# Substitutions in an antibody Fv against a HigA antidote protein

The target is a HigA family addiction module antidote protein from Acidobacteriaceae.

Target sequence: MPIYNPAHPGLVLKDALEGANMTVTQFAGHIGVSRVTLSRVVNCRAGVTPEMSIKISQAFGQPSGDLWFKMQNAYDFWQASHKKQKPVRPLKLKVAA

Starting Fv, with the heavy chain (HC) and light chain (LC) each numbered sequentially: VH: QVQLQESGPGLVKPSETLSLTCTVSGFSVTSADMHWVRQAPGKGLEWLGVIYRKGLTLYNTPFTSRLTISVDTSKNQFSLKLSSVTAADTAVYYCARADKGAFDHWGQGTLVTVSS VL: EIVLTQSPDFQSVTPKEKVTITCRASQSVEDYLHWYQQKPDQSPKLLIKHATTLESGIPSRFSGSGSGTDFTLTINSLEAEDAATYYCQQNYLGLVTFGQGTKLEIK

The predicted pose of the binder on its target:
């Protein structure tokens, strides 16, 4: 079975910027964010916020602004779901019939 | 050895969807940026769009509402769908691999004619 | 959109002569400019990448120069097999455009 492990959205963006021959500084300037803020995302030190998702989506001509936010949520959920956690018992409800 | 080969119907009716497949060999389709480029008869080259290594797409502005580029990793293929075609979409369609934005490998091209 | 304008559109050239083709961008593309050769009924072939880098397997008579907005493809000693249409292409900031092409004819 293939292993599903969604990439951090920063890695997806890094690959696209490399393919477009753009530096982090150039792209940060294009979308109106600080280079430091964008660098943290590209290096997987920070997640993509909803505001950042909208800006990146506009730069790539994506119809909705939520693609990068959805990628971040998929990454975060996969990380959480593959982390060892103590199981939570279901709530017990009194059966009325 | 790196190879790309376009396939699909050569004749498409107006208003229908043009659908092409590029089969790659010698590399994984997910390891490179993959592009579609077309050339109307006797005309120059026109870039349609790209799918980057992790699945992000970018389309040329006139095509954003009609173009879909996707990848099938199990078949090592990527594809193009262009909806609502007209005679202006008649062209030779090329798939191409990019290395840092330079198209270092091209398919042989396939002519698609849009006609009744 | 970044428009690439090539000059000339067409040139008839004697073998062994030096040929110069120019490509002008409507705004700076830095060095993200590439040159292709296309012979009739064939796919384009990459000649020069990133303004000045000769692609592997391409004869050394081909060279590229320029940066920013003004670029030149040079063929130092034209051979008969160099008759083709030549295109420049840019990929600055992700979007791709091609020049309109320059057709070289021998003689």
């Amino acid at each position: 079975m293939p292993i599903y492990n969604p990439a951090h959205p920063g890695l997806v963006l890094k690959d696209a910027l490399e393919g477009a021959n753009m530096t982090v500084t150039q792209f940060a300037g294009h979308i109106g964010v600080s280079r430091v803020t964008l660098s943290r995302v590209v290096n997987c030190r920070a997640g993509v916020t909803p505001e950042m998702s909208i800006k990146i989506s506009q730069a790539f001509g994506q119809p909705s602004g939520d693609l990068w936010f959805k990628m971040q949520n998929a990454y975060d959920f996969w990380q959480a779901s593959h982390k060892k956690q103590k199981p939570v018992r279901p709530l017990k409800l009194k059966v009325a019939a | 050895q790196v190879q790309l080969q376009e396939s699909g119907p050569g004749l498409v009716k107006p208003s229908e969807t043009l659908s092409l497949t590029c089969t790659v060999s010698g590399f994984s389709v997910t390891s490179a940026d993959m592009h579609w480029v077309r050339q109307a008869p006797g005309k120059g080259l026109e870039w349609l769009g790209v799918i980057y290594r992790k699945g992000l797409t970018l389309y040329n502005t006139p095509f954003t509402s009609r173009l879909t580029i996707s990848v099938d990793t199990s078949k090592n293929q990527f594809s193009l769908k262009l909806s609502s075609v007209t005679a202006a979409d008649t062209a030779v369609y090329y798939c191409a691999r990019a290395d840092k934005g330079a198209f270092d490998h091209w398919g042989q091209g396939t002519l698609v004619t849009v006609s009744s | 959109e970044i428009v690439l304008t090539q000059s000339p559109d067409f040139q008839s050239v004697t073998p062994k002569e030096k040929v110069t083709i120019t490509c002008r961008a409507s705004q700076s593309v830095e060095d993200y400019l590439h040159w292709y050769q296309q012979k009739p009924d064939q796919s384009p072939k990459l000649l020069i990448k990133h303004a000045t880098t000769l692609e592997s397997g391409i004869p050394s008579r081909f060279s590229g120069s320029g940066s920013g907005t003004d670029f030149t493809l040079t063929i130092n000693s034209l051979e008969a097999e160099d008759a083709a249409t030549y295109y420049c292409q840019q990929n600055y900031l992700g979007l791709v455009t091609f020049g309109q092409g320059t057709k070289l004819e021998i003689k």

All structures and effects below come from a structural model, so they are plausible predictions that no measurement has confirmed.

## Trial 1: HC R53L + LC L93Y

HC R53 forms salt bridges with target D15 and E18, while LC L93 rests against target M22 and Q26. With both replaced, computed binding goes down, and the starting design remains the current lead.

The model cannot place this variant reliably. Leucine cannot pair with the acidic residues and tyrosine may be too bulky, so either could be responsible.

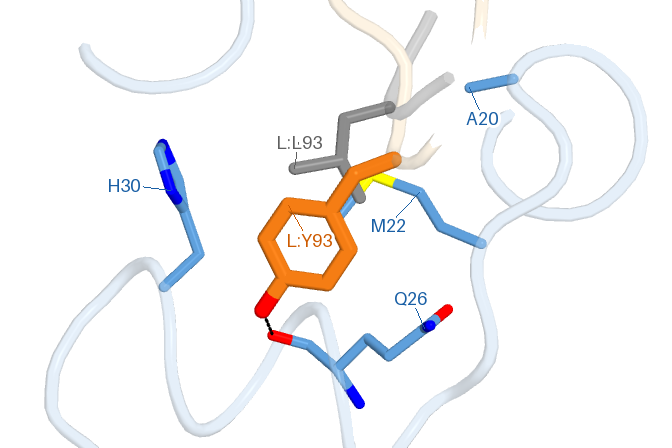
LC L93Y, with the old side chain in gray, the new one in orange, and target A20, M22, Q26 and H30 in blue. The close-ups each come from a single predicted structure, whose polar contacts are dashed; the text follows the consensus of the predictions, so the two can differ.

## Trial 2: HC D33N + HC K54E

HC D33 grazes target G19. HC K54 lies along target A7, L11 and V12 and forms a salt bridge with D15. The pair is predicted to be harmful and is dropped.

No dependable structure emerges. The charge reversal is the likelier cause, since glutamate would repel target D15.

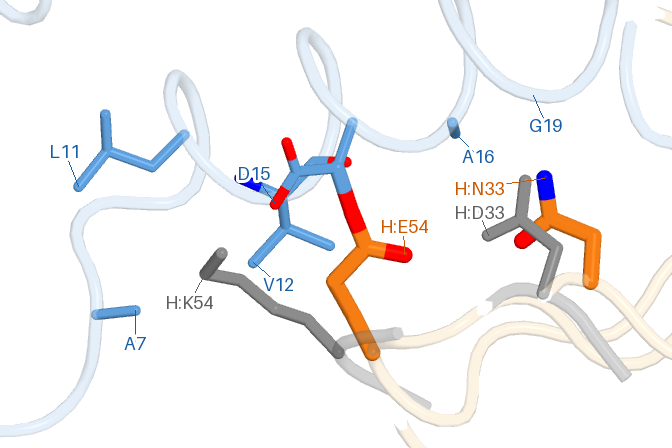
HC D33N + HC K54E near target L11, V12, D15 and G19.

## Trial 3: HC Y52V + LC H50A

The ring of HC Y52 covers target A16 and G19, and LC H50 just reaches target N21. This variant is predicted to bind worse than the current lead.

Its placement is uncertain. Alanine and glycine leave a shallow patch on a helix, which a flat ring can probably cover better than a short valine.

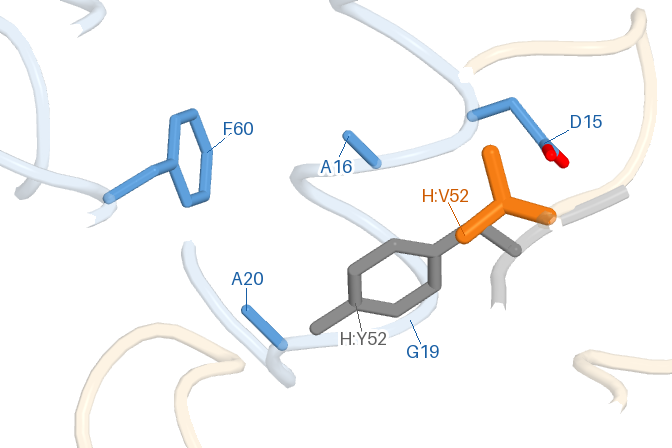
HC Y52V beside target A16, G19 and A20.

## Trial 4: HC R53K + HC L58I

HC R53 pairs with target D15 and E18, and HC L58 leans on target F60. Predicted binding is much stronger, and this variant becomes the current lead.

HC K53 keeps the salt bridge to target D15 and hydrogen bonds to it through its own backbone, but has no bridge to E18. HC I58 still meets target F60, though HC L56 loses that contact. Lysine may fit beside D15 more easily, but the contacts do not explain so large a gain.

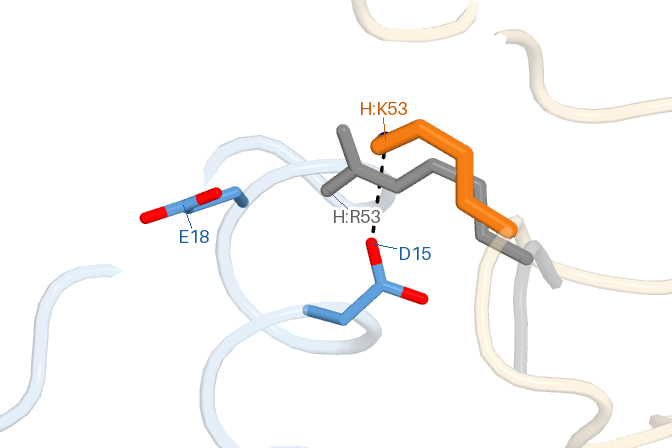
HC R53K with target D15 and E18.

## Trial 5: HC D33G + HC I58T

In the current lead, HC D33 sits near the like charge of target D15, and HC I58 presses against target F60. Computed binding goes down sharply, so neither substitution is kept.

The antibody shifts. HC G33 makes no consistent contact, HC T58 only brushes F60, and LC Y32 loses a hydrogen bond to the backbone of target N21. Smaller, polar threonine probably covers F60 poorly, and glycine may loosen its loop.

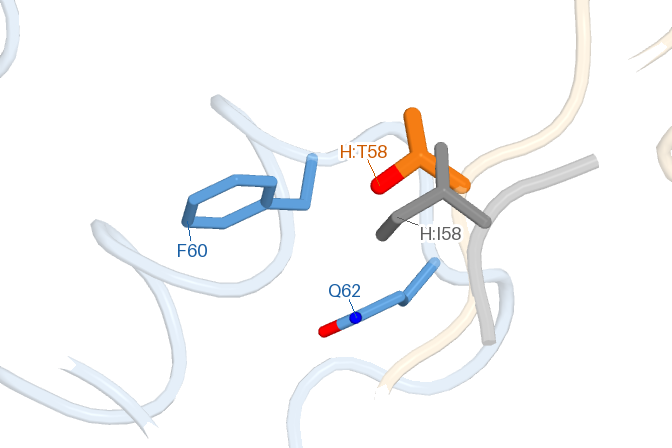
HC I58T next to target F60 and Q62.

## Trial 6: HC Y52F + LC Y32H

HC Y52 lies over target A16 and G19. LC Y32 sits against target N21 and hydrogen bonds to its backbone. The predicted effect is positive, and both substitutions join the current lead.

The new rings preserve those contacts, while HC K100 loses a backbone hydrogen bond to N21. The contacts show no obvious gain, though removing the hydroxyl at HC 52 may suit a nonpolar patch.

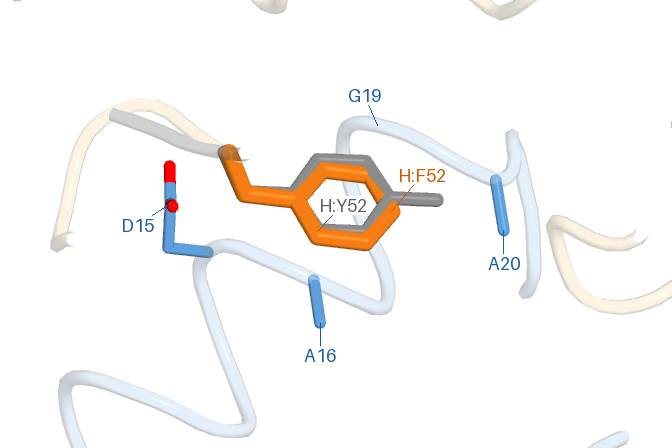
HC Y52F against target D15, A16, G19 and A20.

## Trial 7: HC K100N + LC H32T

HC K100 and LC H32 both touch target N21, and the histidine also bonds to its backbone. Predicted binding is weaker, and the current lead stands.

HC N100 only skims target E18, G19 and N21, and LC T32 scarcely reaches A20 and N21. The shorter side chains seem unable to hold this target loop.

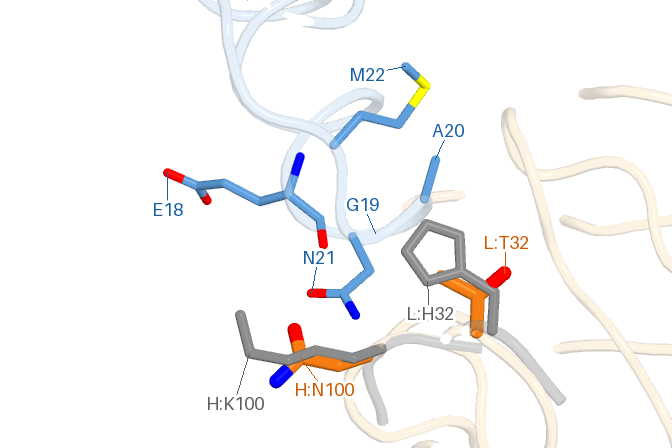
HC K100N + LC H32T around target E18, G19, A20 and N21.

## Trial 8: HC F52L + HC K54Y

HC F52 covers target A16 and G19. HC K54 runs along target L11, V12 and D15, with its backbone bonded to D15. The variant is predicted to bind far worse and is set aside.

The model settles on no clear arrangement. Losing the flat ring could be costly, as could replacing a flexible positive side chain with a bulky neutral one beside D15.

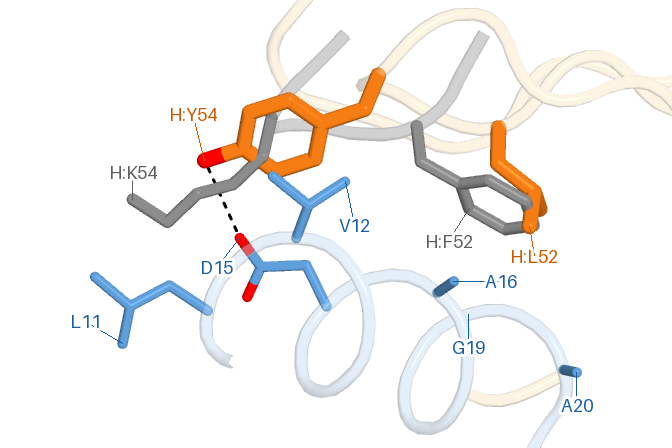
HC F52L + HC K54Y with target L11, V12, D15, A16 and G19.

## Trial 9: HC L56V + LC N91T

In the current lead, HC L56 nestles against target F60 and W68, while LC N91 lightly touches target G19 and A20. The predicted effect is strongly negative, and the pair is discarded.

HC V56 retains both aromatic contacts and adds target A16, and LC T91 remains peripheral. Elsewhere, HC K54 loses target L11, LC L93 loses target H30, and LC H32 loses its bond to the N21 backbone. Seating the shorter valine may pull other contacts out of line, although the LC substitution could also do so.

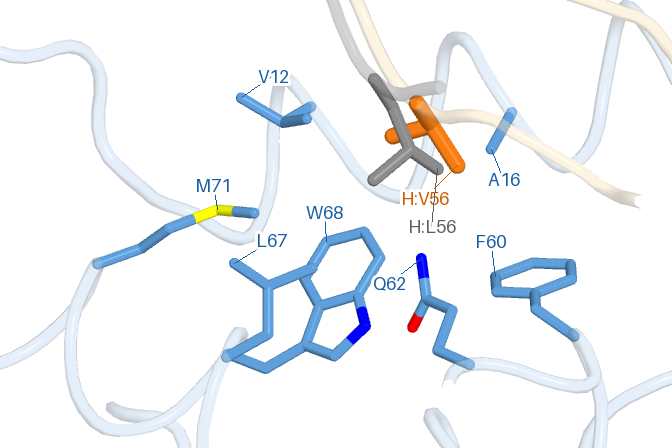
HC L56V among target V12, A16, F60 and W68.

## Trial 10: HC L56I + HC I58L

HC L56 contacts target F60 and W68, and HC I58 also meets F60. Exchanging these isomers is predicted to be helpful, and the result becomes the current lead.

HC I56 reaches target V12 and A16 as well as both aromatics, and HC L58 stays on F60. HC F52 adds target A20. LC H32 and the LC N91 backbone form new hydrogen bonds to target N21, though the histidine's bond to that residue's backbone goes. LC E30 also loses its bond to target Q26, and LC L93 its contact with target H30. Isoleucine probably fills the hydrophobic pocket more completely.

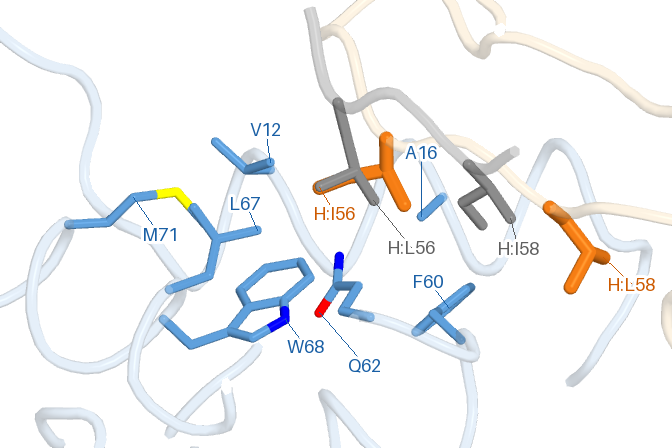
HC L56I + HC I58L facing target V12, A16, F60 and W68.

## Trial 11: HC L58K + LC G94S

HC L58 rests on target F60, and LC G94 shares a backbone-to-backbone hydrogen bond with target A20. Computed binding drops steeply, leaving the current lead in place.

HC K58 still touches F60 and bonds to the backbone of target A59. LC S94 contacts A20 without the hydrogen bond, and the salt bridge to target D15 passes from HC K53 to HC K54. A charge beside the hydrophobic patch may be costly, and serine may disturb a close backbone approach.

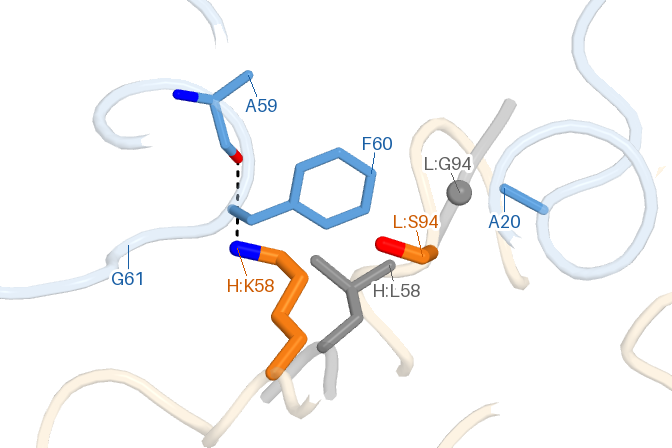
HC L58K + LC G94S with target A20, A59 and F60.

## Trial 12: HC F52Y + HC D99Y

HC F52 spans target A16, G19 and A20, whereas HC D99 has no lasting target contact. Together the substitutions are predicted to be harmful, and neither is carried forward.

HC Y52 covers the same patch, and HC Y99 finds no steady partner. HC K53 again gives up its salt bridge with target D15 to HC K54. The added hydroxyl may nudge the loop, but an indirect effect from HC 99 is also possible.

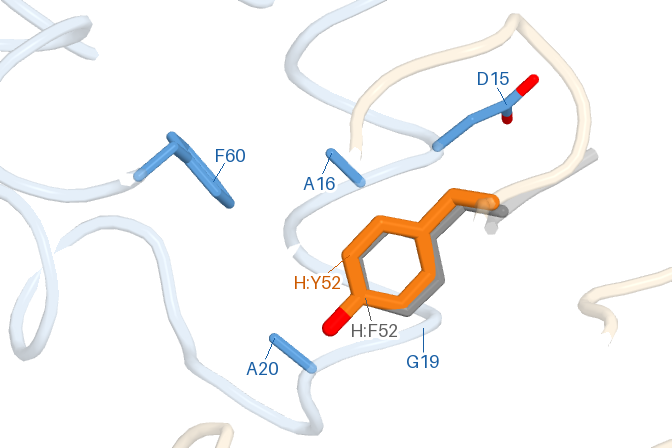
HC F52Y over target A16, G19 and A20.

## Trial 13: LC H32Y + LC L93N

LC H32 hydrogen bonds to target N21, and LC L93 touches target M22 and Q26. Predicted binding is about the same, so the current lead is retained.

LC Y32 contacts N21 without the bond, and LC N93 keeps only M22. These lost contacts seem to matter little, unless the two substitutions offset each other.

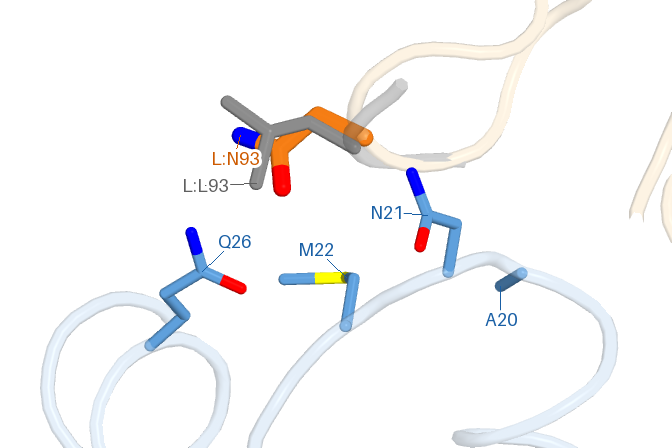
LC L93N beside target N21, M22 and Q26.

## Trial 14: HC F52Y + HC K53R

HC F52 sits on target A16, G19 and A20. HC K53 holds target D15 through a salt bridge and a backbone hydrogen bond. With the starting residues restored, computed binding goes down, and the current lead is unchanged.

HC Y52 keeps the ring contacts, but HC R53 merely rests against D15. HC K54 gains a salt bridge there while losing its backbone bond. This fits a preference for phenylalanine and lysine, without separating their effects.

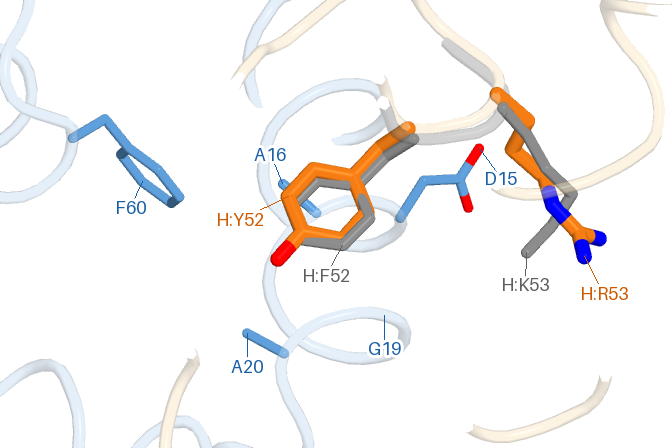
HC F52Y + HC K53R near target D15, A16, G19 and A20.

## Trial 15: HC D33Y + HC I56M

HC D33 lies close to the negative charge of target D15, and HC I56 fits among target V12, A16, F60 and W68. Predicted binding is much weaker, and the pair is rejected.

The antibody moves. HC Y33 hydrogen bonds to target D15 and E18, but HC M56 loses A16 and F60. The HC K53 salt bridge switches from D15 to E18, and LC H32 loses its bond to target N21. The new polar contacts apparently cannot make up for the disturbed fit.

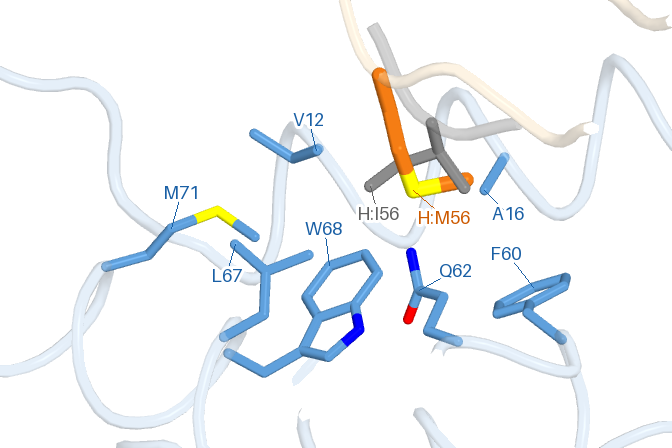
HC I56M amid target V12, A16, F60 and W68.

## The best design

The trial 10 design is the best overall and is predicted to bind far better than the start. It carries HC Y52F + HC R53K + HC L56I + LC Y32H, with HC 58 back at leucine.

Final sequence: VH: QVQLQESGPGLVKPSETLSLTCTVSGFSVTSADMHWVRQAPGKGLEWLGVIFKKGITLYNTPFTSRLTISVDTSKNQFSLKLSSVTAADTAVYYCARADKGAFDHWGQGTLVTVSS VL: EIVLTQSPDFQSVTPKEKVTITCRASQSVEDHLHWYQQKPDQSPKLLIKHATTLESGIPSRFSGSGSGTDFTLTINSLEAEDAATYYCQQNYLGLVTFGQGTKLEIK

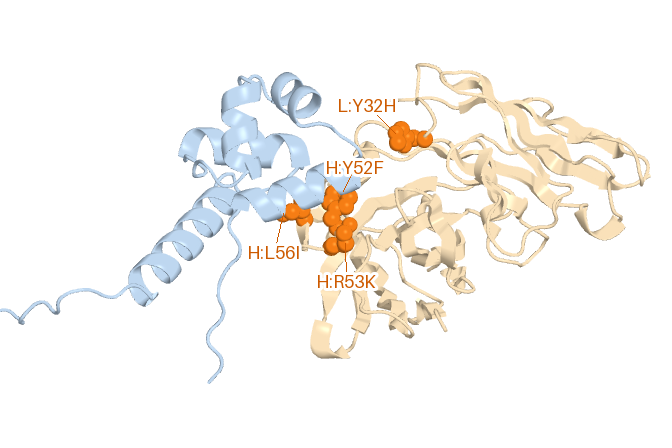
The whole final complex, with the target in pale blue, the binder in pale orange, and side chains that differ from the start as orange spheres.

## What this target wants from a binder

Substitutions always come in pairs here, so preferences at single positions are inferences.

The predictions favor an interface built on the second HC binding loop. HC 52 suits a flat ring, preferably phenylalanine, over target A16, G19 and A20. Lysines at HC 53 and 54 complement target D15. Isoleucine at HC 56 fills the space among target V12, A16, F60 and W68, with leucine or isoleucine at HC 58 covering F60.

The LC holds target A20 and N21, where the predictions favor histidine or tyrosine at LC 32, asparagine at LC 91 and glycine at LC 94. LC 93 appears to tolerate asparagine as well as leucine.

They disfavor aliphatic residues at HC 52, loss of positive charge at HC 53 or 54, valine or methionine at HC 56, and polar or charged residues at HC 58. HC D33 looks mismatched beside target D15, yet every variant that replaces it is predicted to bind worse.